Engineer: Which surface of the target does the binder cover?

Analyst: A largely hydrophobic patch of beta sheet, with its flanking loops and helices, on the UBC core domain of putative ubiquitin-conjugating enzyme E2 39 from Arabidopsis thaliana. All structures and binding effects here are computed, not measured.

Engineer: The target sequence is: NWVKDIQKEWKILDKNLPETIFVRACESRIDLLRAVIIGAEGTPYHDGLFFFDIQFPDTYPSVPPKVHYHSGGLRINPNLYKCGKVCLSLISTWTGKKREKWLPKESTMLQLLVSIQALILNEKPYYNEPGYEKSMGTPLGESYSKDYSENVFVFSLKTMH

The starting minibinder, 87 residues long, is: MTLEDAFEFIEMIKYMKLDKKGKERLFKKNEKALVRLLVKIFRVFVENGEKDYAKRLFKYRPLIKELYEKYKGDKDFREVREEVMKN

Taking residues as the binder's unless we assign them to the target, what does Y15Q/A33H/L34M do?

Analyst: It underperforms the start in silico by a wide margin. Originally, loop residue Y15 lies against target R24 and E27, while A33 and L34 in helix 2 meet target E19 and F22, respectively. The new design cannot be placed reliably, so the start remains the running best.

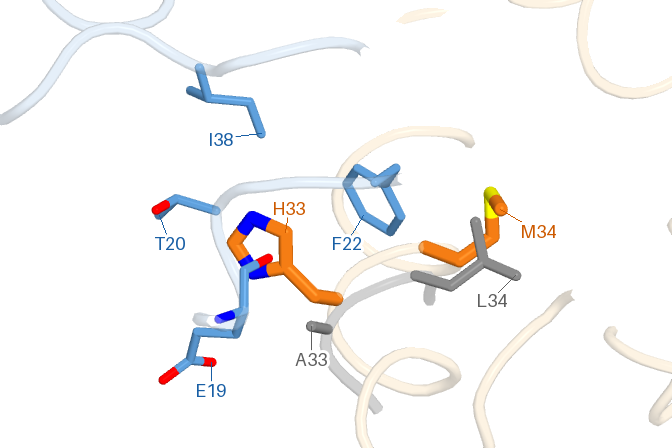
A33H/L34M near target E19, F22 and I38, with old side chains gray, new ones orange and target residues blue. Dashes in these pictures mark polar contacts in a single prediction; the text counts only contacts that most of the models share.

Engineer: What about D5L/E8M/F27R?

Analyst: Predicted affinity is far lower, with no dependable binding mode. In helix 1, D5 touched target L49 and F51, and E8 hydrogen-bonded to target H70. Strand residue F27 rested on target L13 and D14. Removing that bond or putting a charge beside target L13 could each be costly.

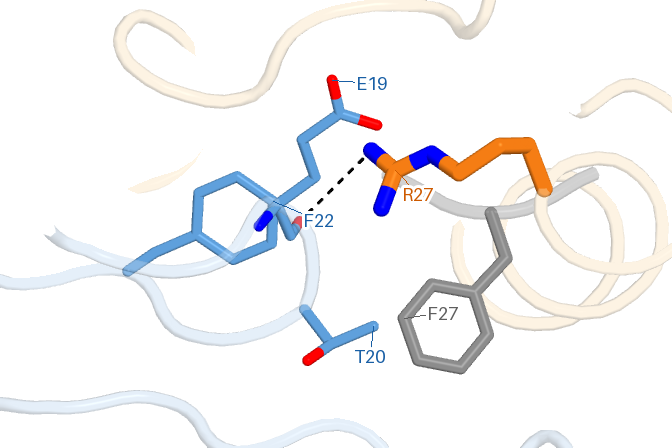
F27R near target E19, T20 and F22, with the old binder overlaid on the new pose.

Engineer: And D19Y alone?

Analyst: It is predicted to be very harmful, leaving the binder's placement uncertain. D19 sits in a loop with no lasting target contact, so the contacts do not explain this.

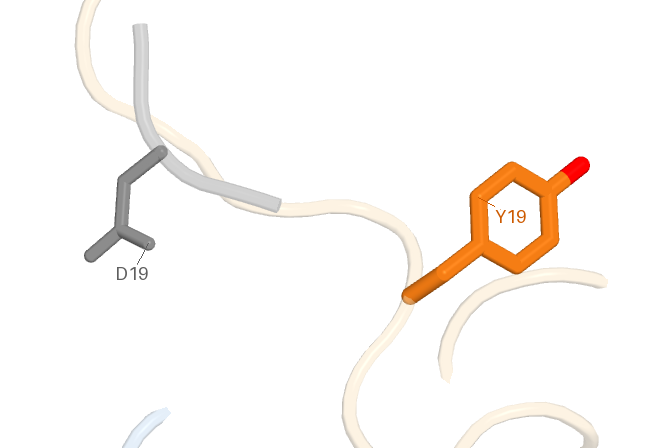
D19Y in an overlay, with no target residue close enough to draw.

Engineer: How does E4F/F27V/L37W fare?

Analyst: It underperforms badly in silico and finds no convincing fit. E4 in helix 1 had no regular partner, F27 met target L13 and D14, and L37 in helix 2 lay against target F22 and I38. Valine may be too small or tryptophan too bulky, but their effects cannot be separated.

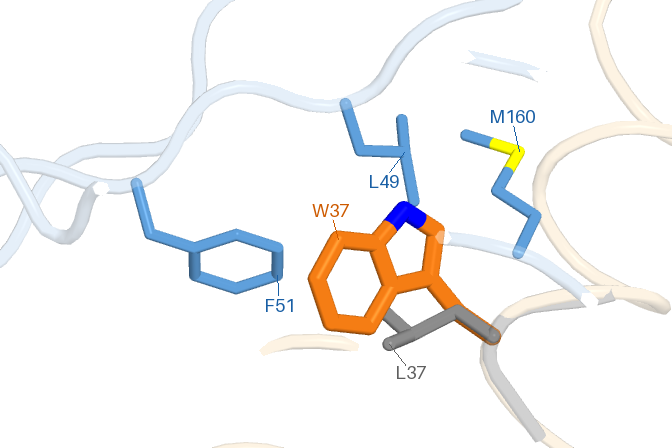
L37W in an overlay, near target L49, F51 and M160.

Engineer: What happens with M12Y/D19K/L34Y?

Analyst: Predicted affinity is much lower than the start's. M12 in helix 1 reached across target F22, V23, R24, R34 and V36, and L34 shared target F22. Tyrosine hydroxyls may be hard to bury there, though the new geometry is unreliable and loop residue D19 changes too.

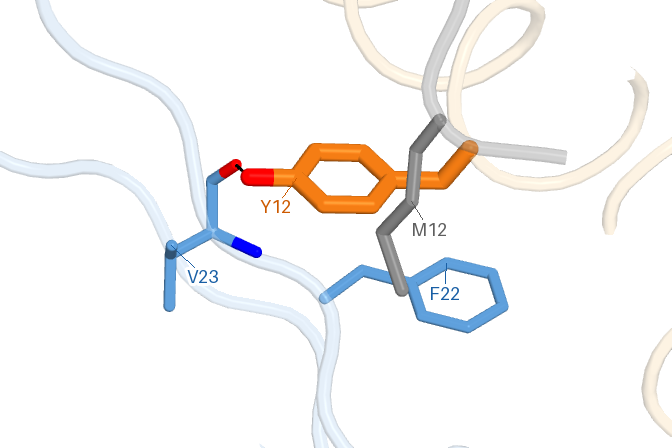
M12Y in an overlay, beside target F22 and V23.

Engineer: And M12F/M16I/R25K?

Analyst: This design outperforms the start in silico and becomes the running best. F12 keeps methionine's partners, adds target A35 and makes a backbone hydrogen bond to target R24. In the loop, I16 gives up target R24, while K25 on the strand gains a salt bridge to target D14. A flat, nonpolar ring plausibly suits the sheet, but the replacements share the credit.

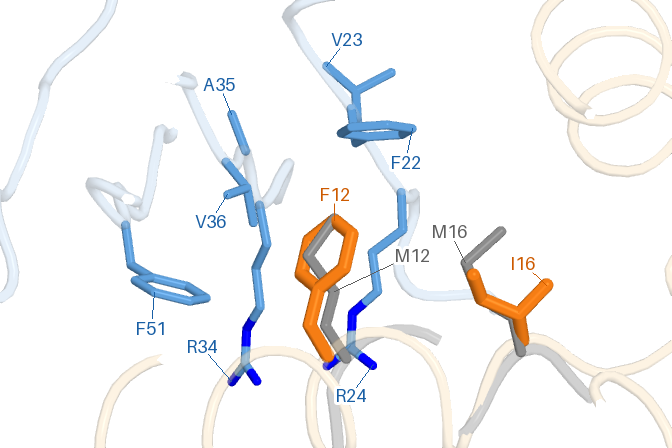
M12F/M16I with target F22, R24, R34, A35 and V36.

Engineer: Building on that, what does M1L/E8T/A33Y do?

Analyst: It is predicted to be harmful. At the chain's start, L1 keeps target L49 and adds a backbone bond to target L157. T8 still touches target F51, and Y33 extends from target E19 to T20 and F22. However, salt bridges to target D14 and E19 disappear and F9 leaves target F22, which may outweigh the gains.

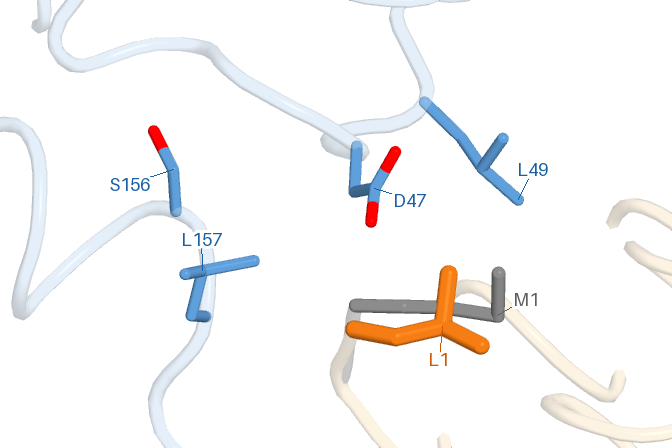
M1L among target D47, L49, S156 and L157.

Engineer: What about K25E/L26Y/F45L?

Analyst: Predicted affinity is essentially unchanged, so the running best stands. E25 loses the bridge to target D14, and neither Y26 on the strand nor L45 in helix 2 holds a target contact. New salt bridges from helix 1 to target K158 and R34 may compensate.

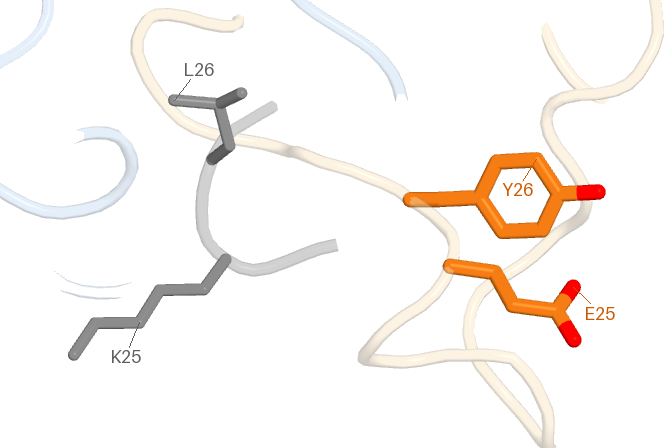
K25E/L26Y in an overlay, with no target residue in range.

Engineer: And K29T?

Analyst: Predicted affinity is far higher, making this the running best. The loop lysine hydrogen-bonded to the backbone of target K15, whereas threonine has no persistent partner. Nearby, K25 gains target W10, and F27 gains target L13 and A25. The benefit may be indirect, with this particular loop letting the strand settle closer.

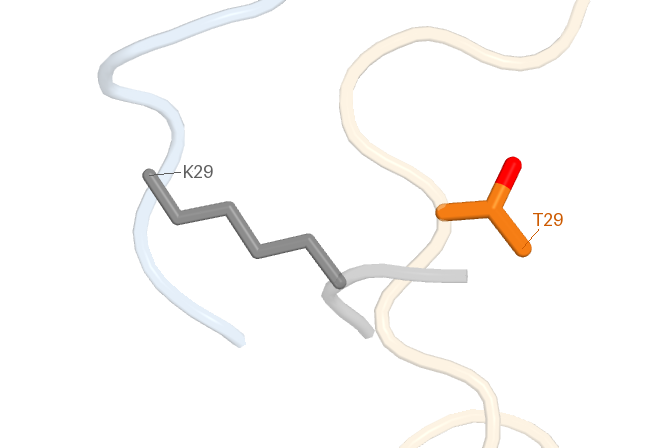
K29T in an overlay, with no target residue near enough to show.

Engineer: How does E8I/E24Y/K28E compare?

Analyst: It underperforms sharply in silico. I8 keeps target F51 but cannot hydrogen-bond to target H70. On the strand, Y24 forfeits the salt bridge to target R24. Loop residue 28 moves from target D14, K15 and N16 to target F22, probably a poor neighbour for a carboxylate.

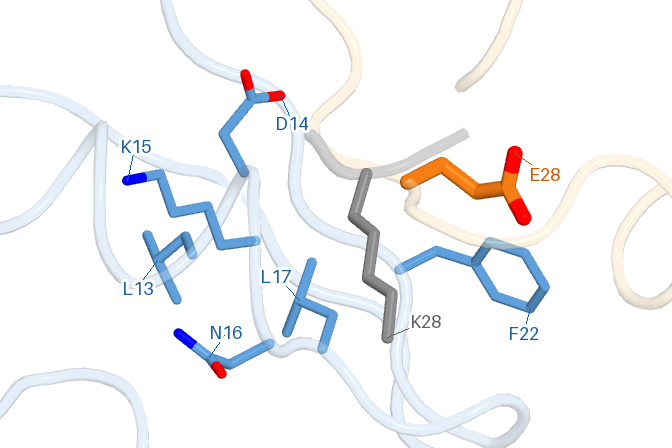
K28E with target D14, K15, N16 and F22.

Engineer: What does E8Y/L26D/N48I do?

Analyst: It is predicted to be strongly harmful. D26 gains a backbone bond to target A25, and I48 in helix 2 grazes target T159 and M160. But Y8 loses the bond to target H70, and E24 loses its bridge to target R24. The previous design lost both too, suggesting that they matter.

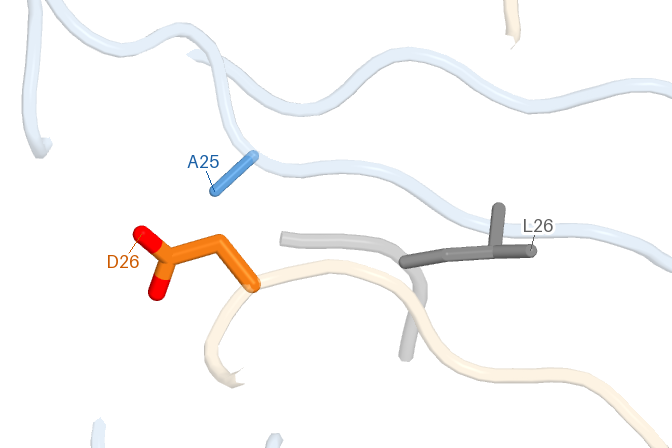
L26D in an overlay, beside target A25.

Engineer: And F9Y/F12L/L26W?

Analyst: Predicted affinity is far lower, and no trustworthy complex emerges. F9 in helix 1 covered target F22, V36, L49 and F51, next to F12's patch, while L26 only brushed the sheet. Adding a hydroxyl and removing a ring may spoil this hydrophobic centre, though the tryptophan could contribute.

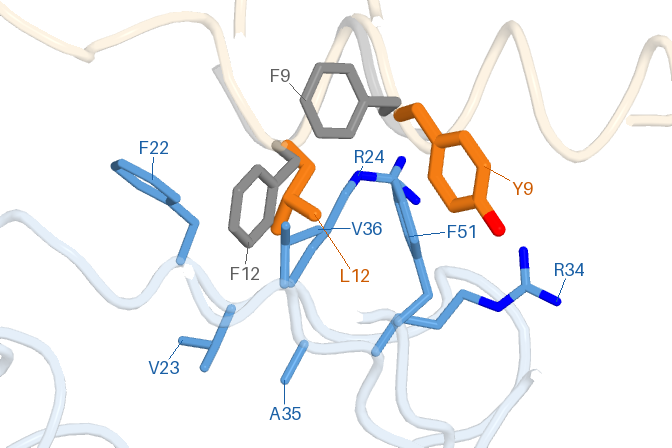
F9Y/F12L in an overlay, with target F22, R24, V36 and F51.

Engineer: What about E8V/L37F/N48S?

Analyst: The design underperforms greatly in silico, and its new contacts are uncertain. Valine cannot reproduce E8's bond to target H70, and phenylalanine may fit differently where L37 met target F22 and L49. N48 had no stable partner. No single cause is isolated.

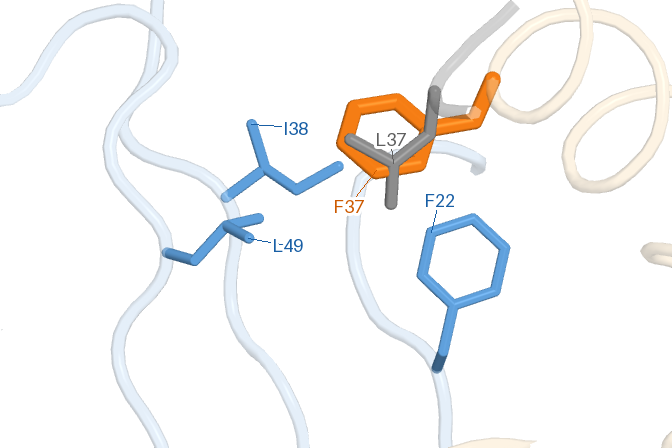
L37F near target F22, I38 and L49.

Engineer: How does K28F/T29K/F45L fare?

Analyst: It is predicted to be slightly helpful and is carried forward. F28 trades target D14, K15 and N16 for target F22, a natural aromatic partner. L45 stays off the interface, and K25 switches its bridge from target D14 to target E27. The restored K29 now lies along target L17, P18 and E19, so lysine's effect here seems to depend on its neighbours.

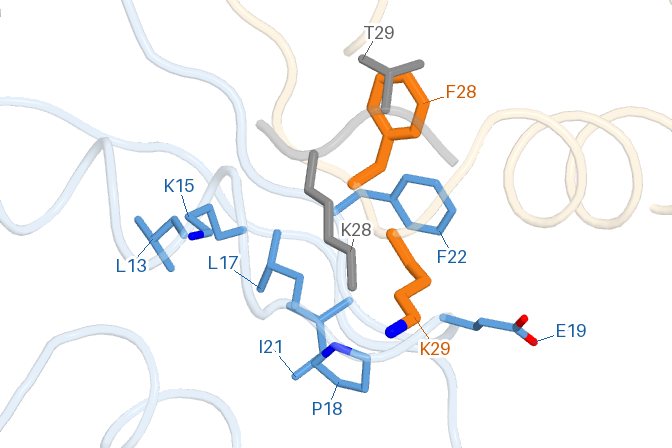
K28F/T29K with target L17, P18, E19 and F22.

Engineer: And K25V/L26Y/F28W?

Analyst: Predicted affinity is lower. V25 keeps the backbone bond to target A25 and touches target W10, but loses the bridge to target E27. Y26 reaches target R24, and W28 stays on target F22. Meanwhile E8, F12 and F27 lose target H70, A35 and A25, respectively, suggesting a disturbed fit.

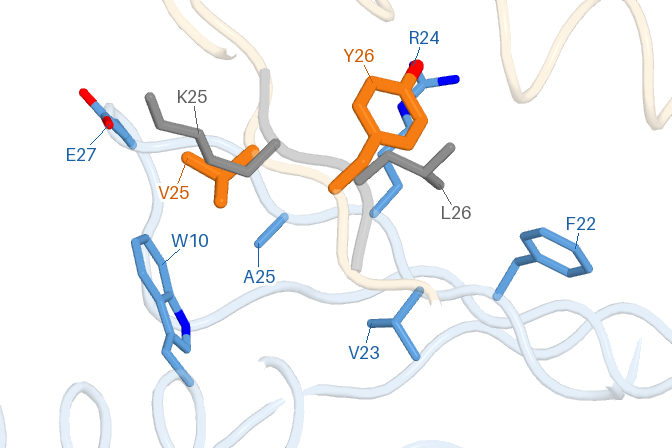
K25V/L26Y near target W10, R24, A25 and E27.

Engineer: What does L37Y do by itself?

Analyst: It is predicted to be harmless, with no gain to carry forward. Tyrosine keeps target F22 and I38 but not target L49, while residues near the binder's N-terminus pick up target M160. A ring can apparently fit here, so bulk alone may not explain the designs containing L37F or L37W.

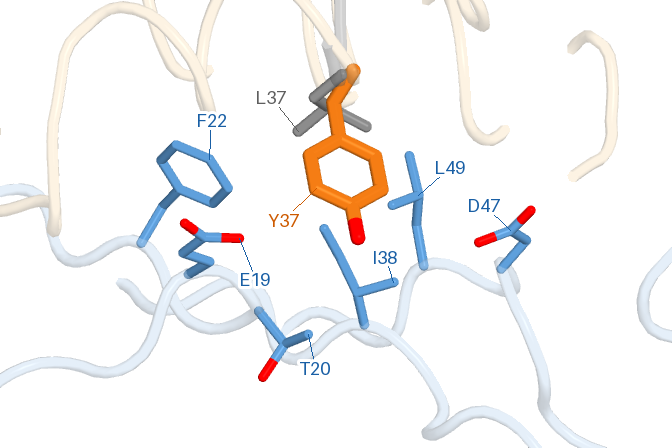
L37Y beside target F22, I38 and L49.

Engineer: What about F27L/K29P/R43E?

Analyst: It roughly ties in silico and is not kept. L27 loses target A25 but retains target W10, L13, D14 and V23, backbone bond included, so leucine seems an adequate hydrophobic substitute. P29 keeps lysine's partners and adds target F22. Position 43 in helix 2 engages the target with neither charge.

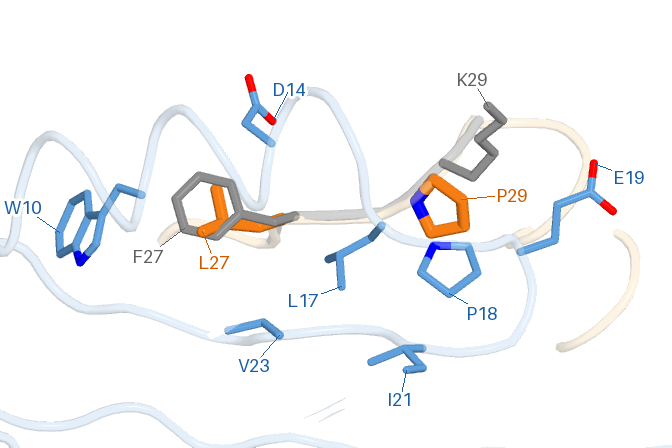
F27L/K29P with target W10, D14, P18, E19 and V23.

Engineer: And E4S/K25Y/I41V?

Analyst: Predicted affinity barely moves, leaving the running best in place. Y25 swaps the salt bridge to target E27 for a hydrogen bond, touches target W10 and preserves the backbone bond to target A25, apparently an even exchange. Helical positions 4 and 41 remain without regular partners.

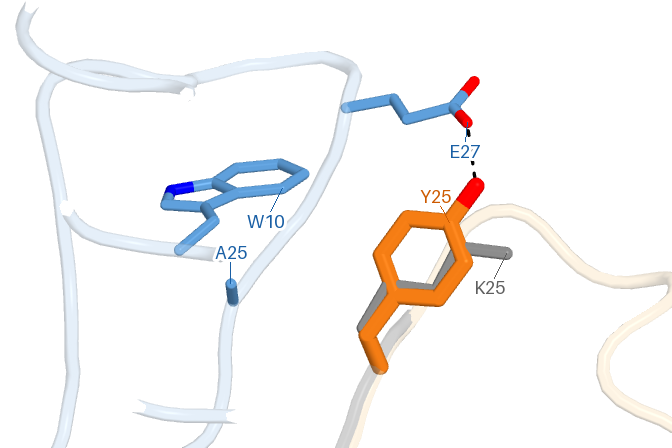
K25Y near target W10, A25 and E27.

Engineer: How does K25E/F27L/D52E compare?

Analyst: It is predicted to be about neutral and is not adopted. E25 sits near the like charge of target E27, perhaps offset by a new bridge to target R24. E25 and L27 keep their backbone bonds to target A25 and V23, and E52 in helix 3 stays off the interface. That pairing may matter more than the charge at 25.

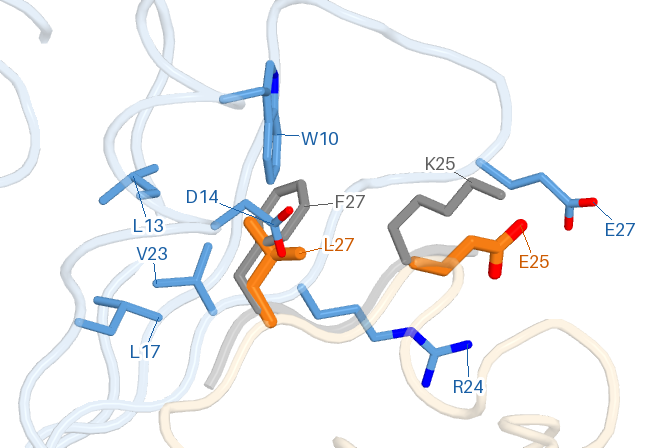
K25E/F27L with target W10, L13, V23, R24 and E27.

Engineer: Which design is best overall?

Analyst: The one carrying M12F/M16I/R25K/K28F/F45L, with position 29 back to lysine. Its predicted affinity is far higher than the start's, and its interface is modelled with confidence. Its sequence is: MTLEDAFEFIEFIKYIKLDKKGKEKLFFKNEKALVRLLVKIFRVLVENGEKDYAKRLFKYRPLIKELYEKYKGDKDFREVREEVMKN

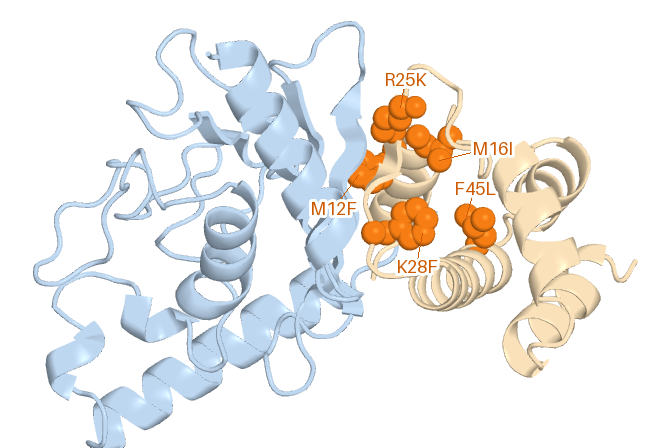
The final complex, with the target pale blue, the binder pale orange and side chains that differ from the start as orange spheres.

Engineer: So what does this target want from a binder?

Analyst: The predictions favor hydrophobic cover for the sheet: F9 on target V36 and F51, F12 spanning the strands, and F28, L34 and L37 around target F22, with tyrosine tolerated at 37. They also favor a strand whose backbone pairs with target V23, A25 and E27, with phenylalanine or leucine at 27 facing target W10 and L13. Position 25 accepts lysine, tyrosine or glutamate, while the choice at 29 seems to depend on the surrounding loop.

Around that centre, they favor polar links: E8 to target H70, E24 to target R24, R36 to target E19 and K40 to target D47. They argue against D19Y, although it lies outside the contacts. More tentatively, because these replacements came in groups, they argue against removing the glutamates at 8 and 24, putting tyrosine at 9 or 12, shrinking F12 to leucine, or placing valine or arginine at 27.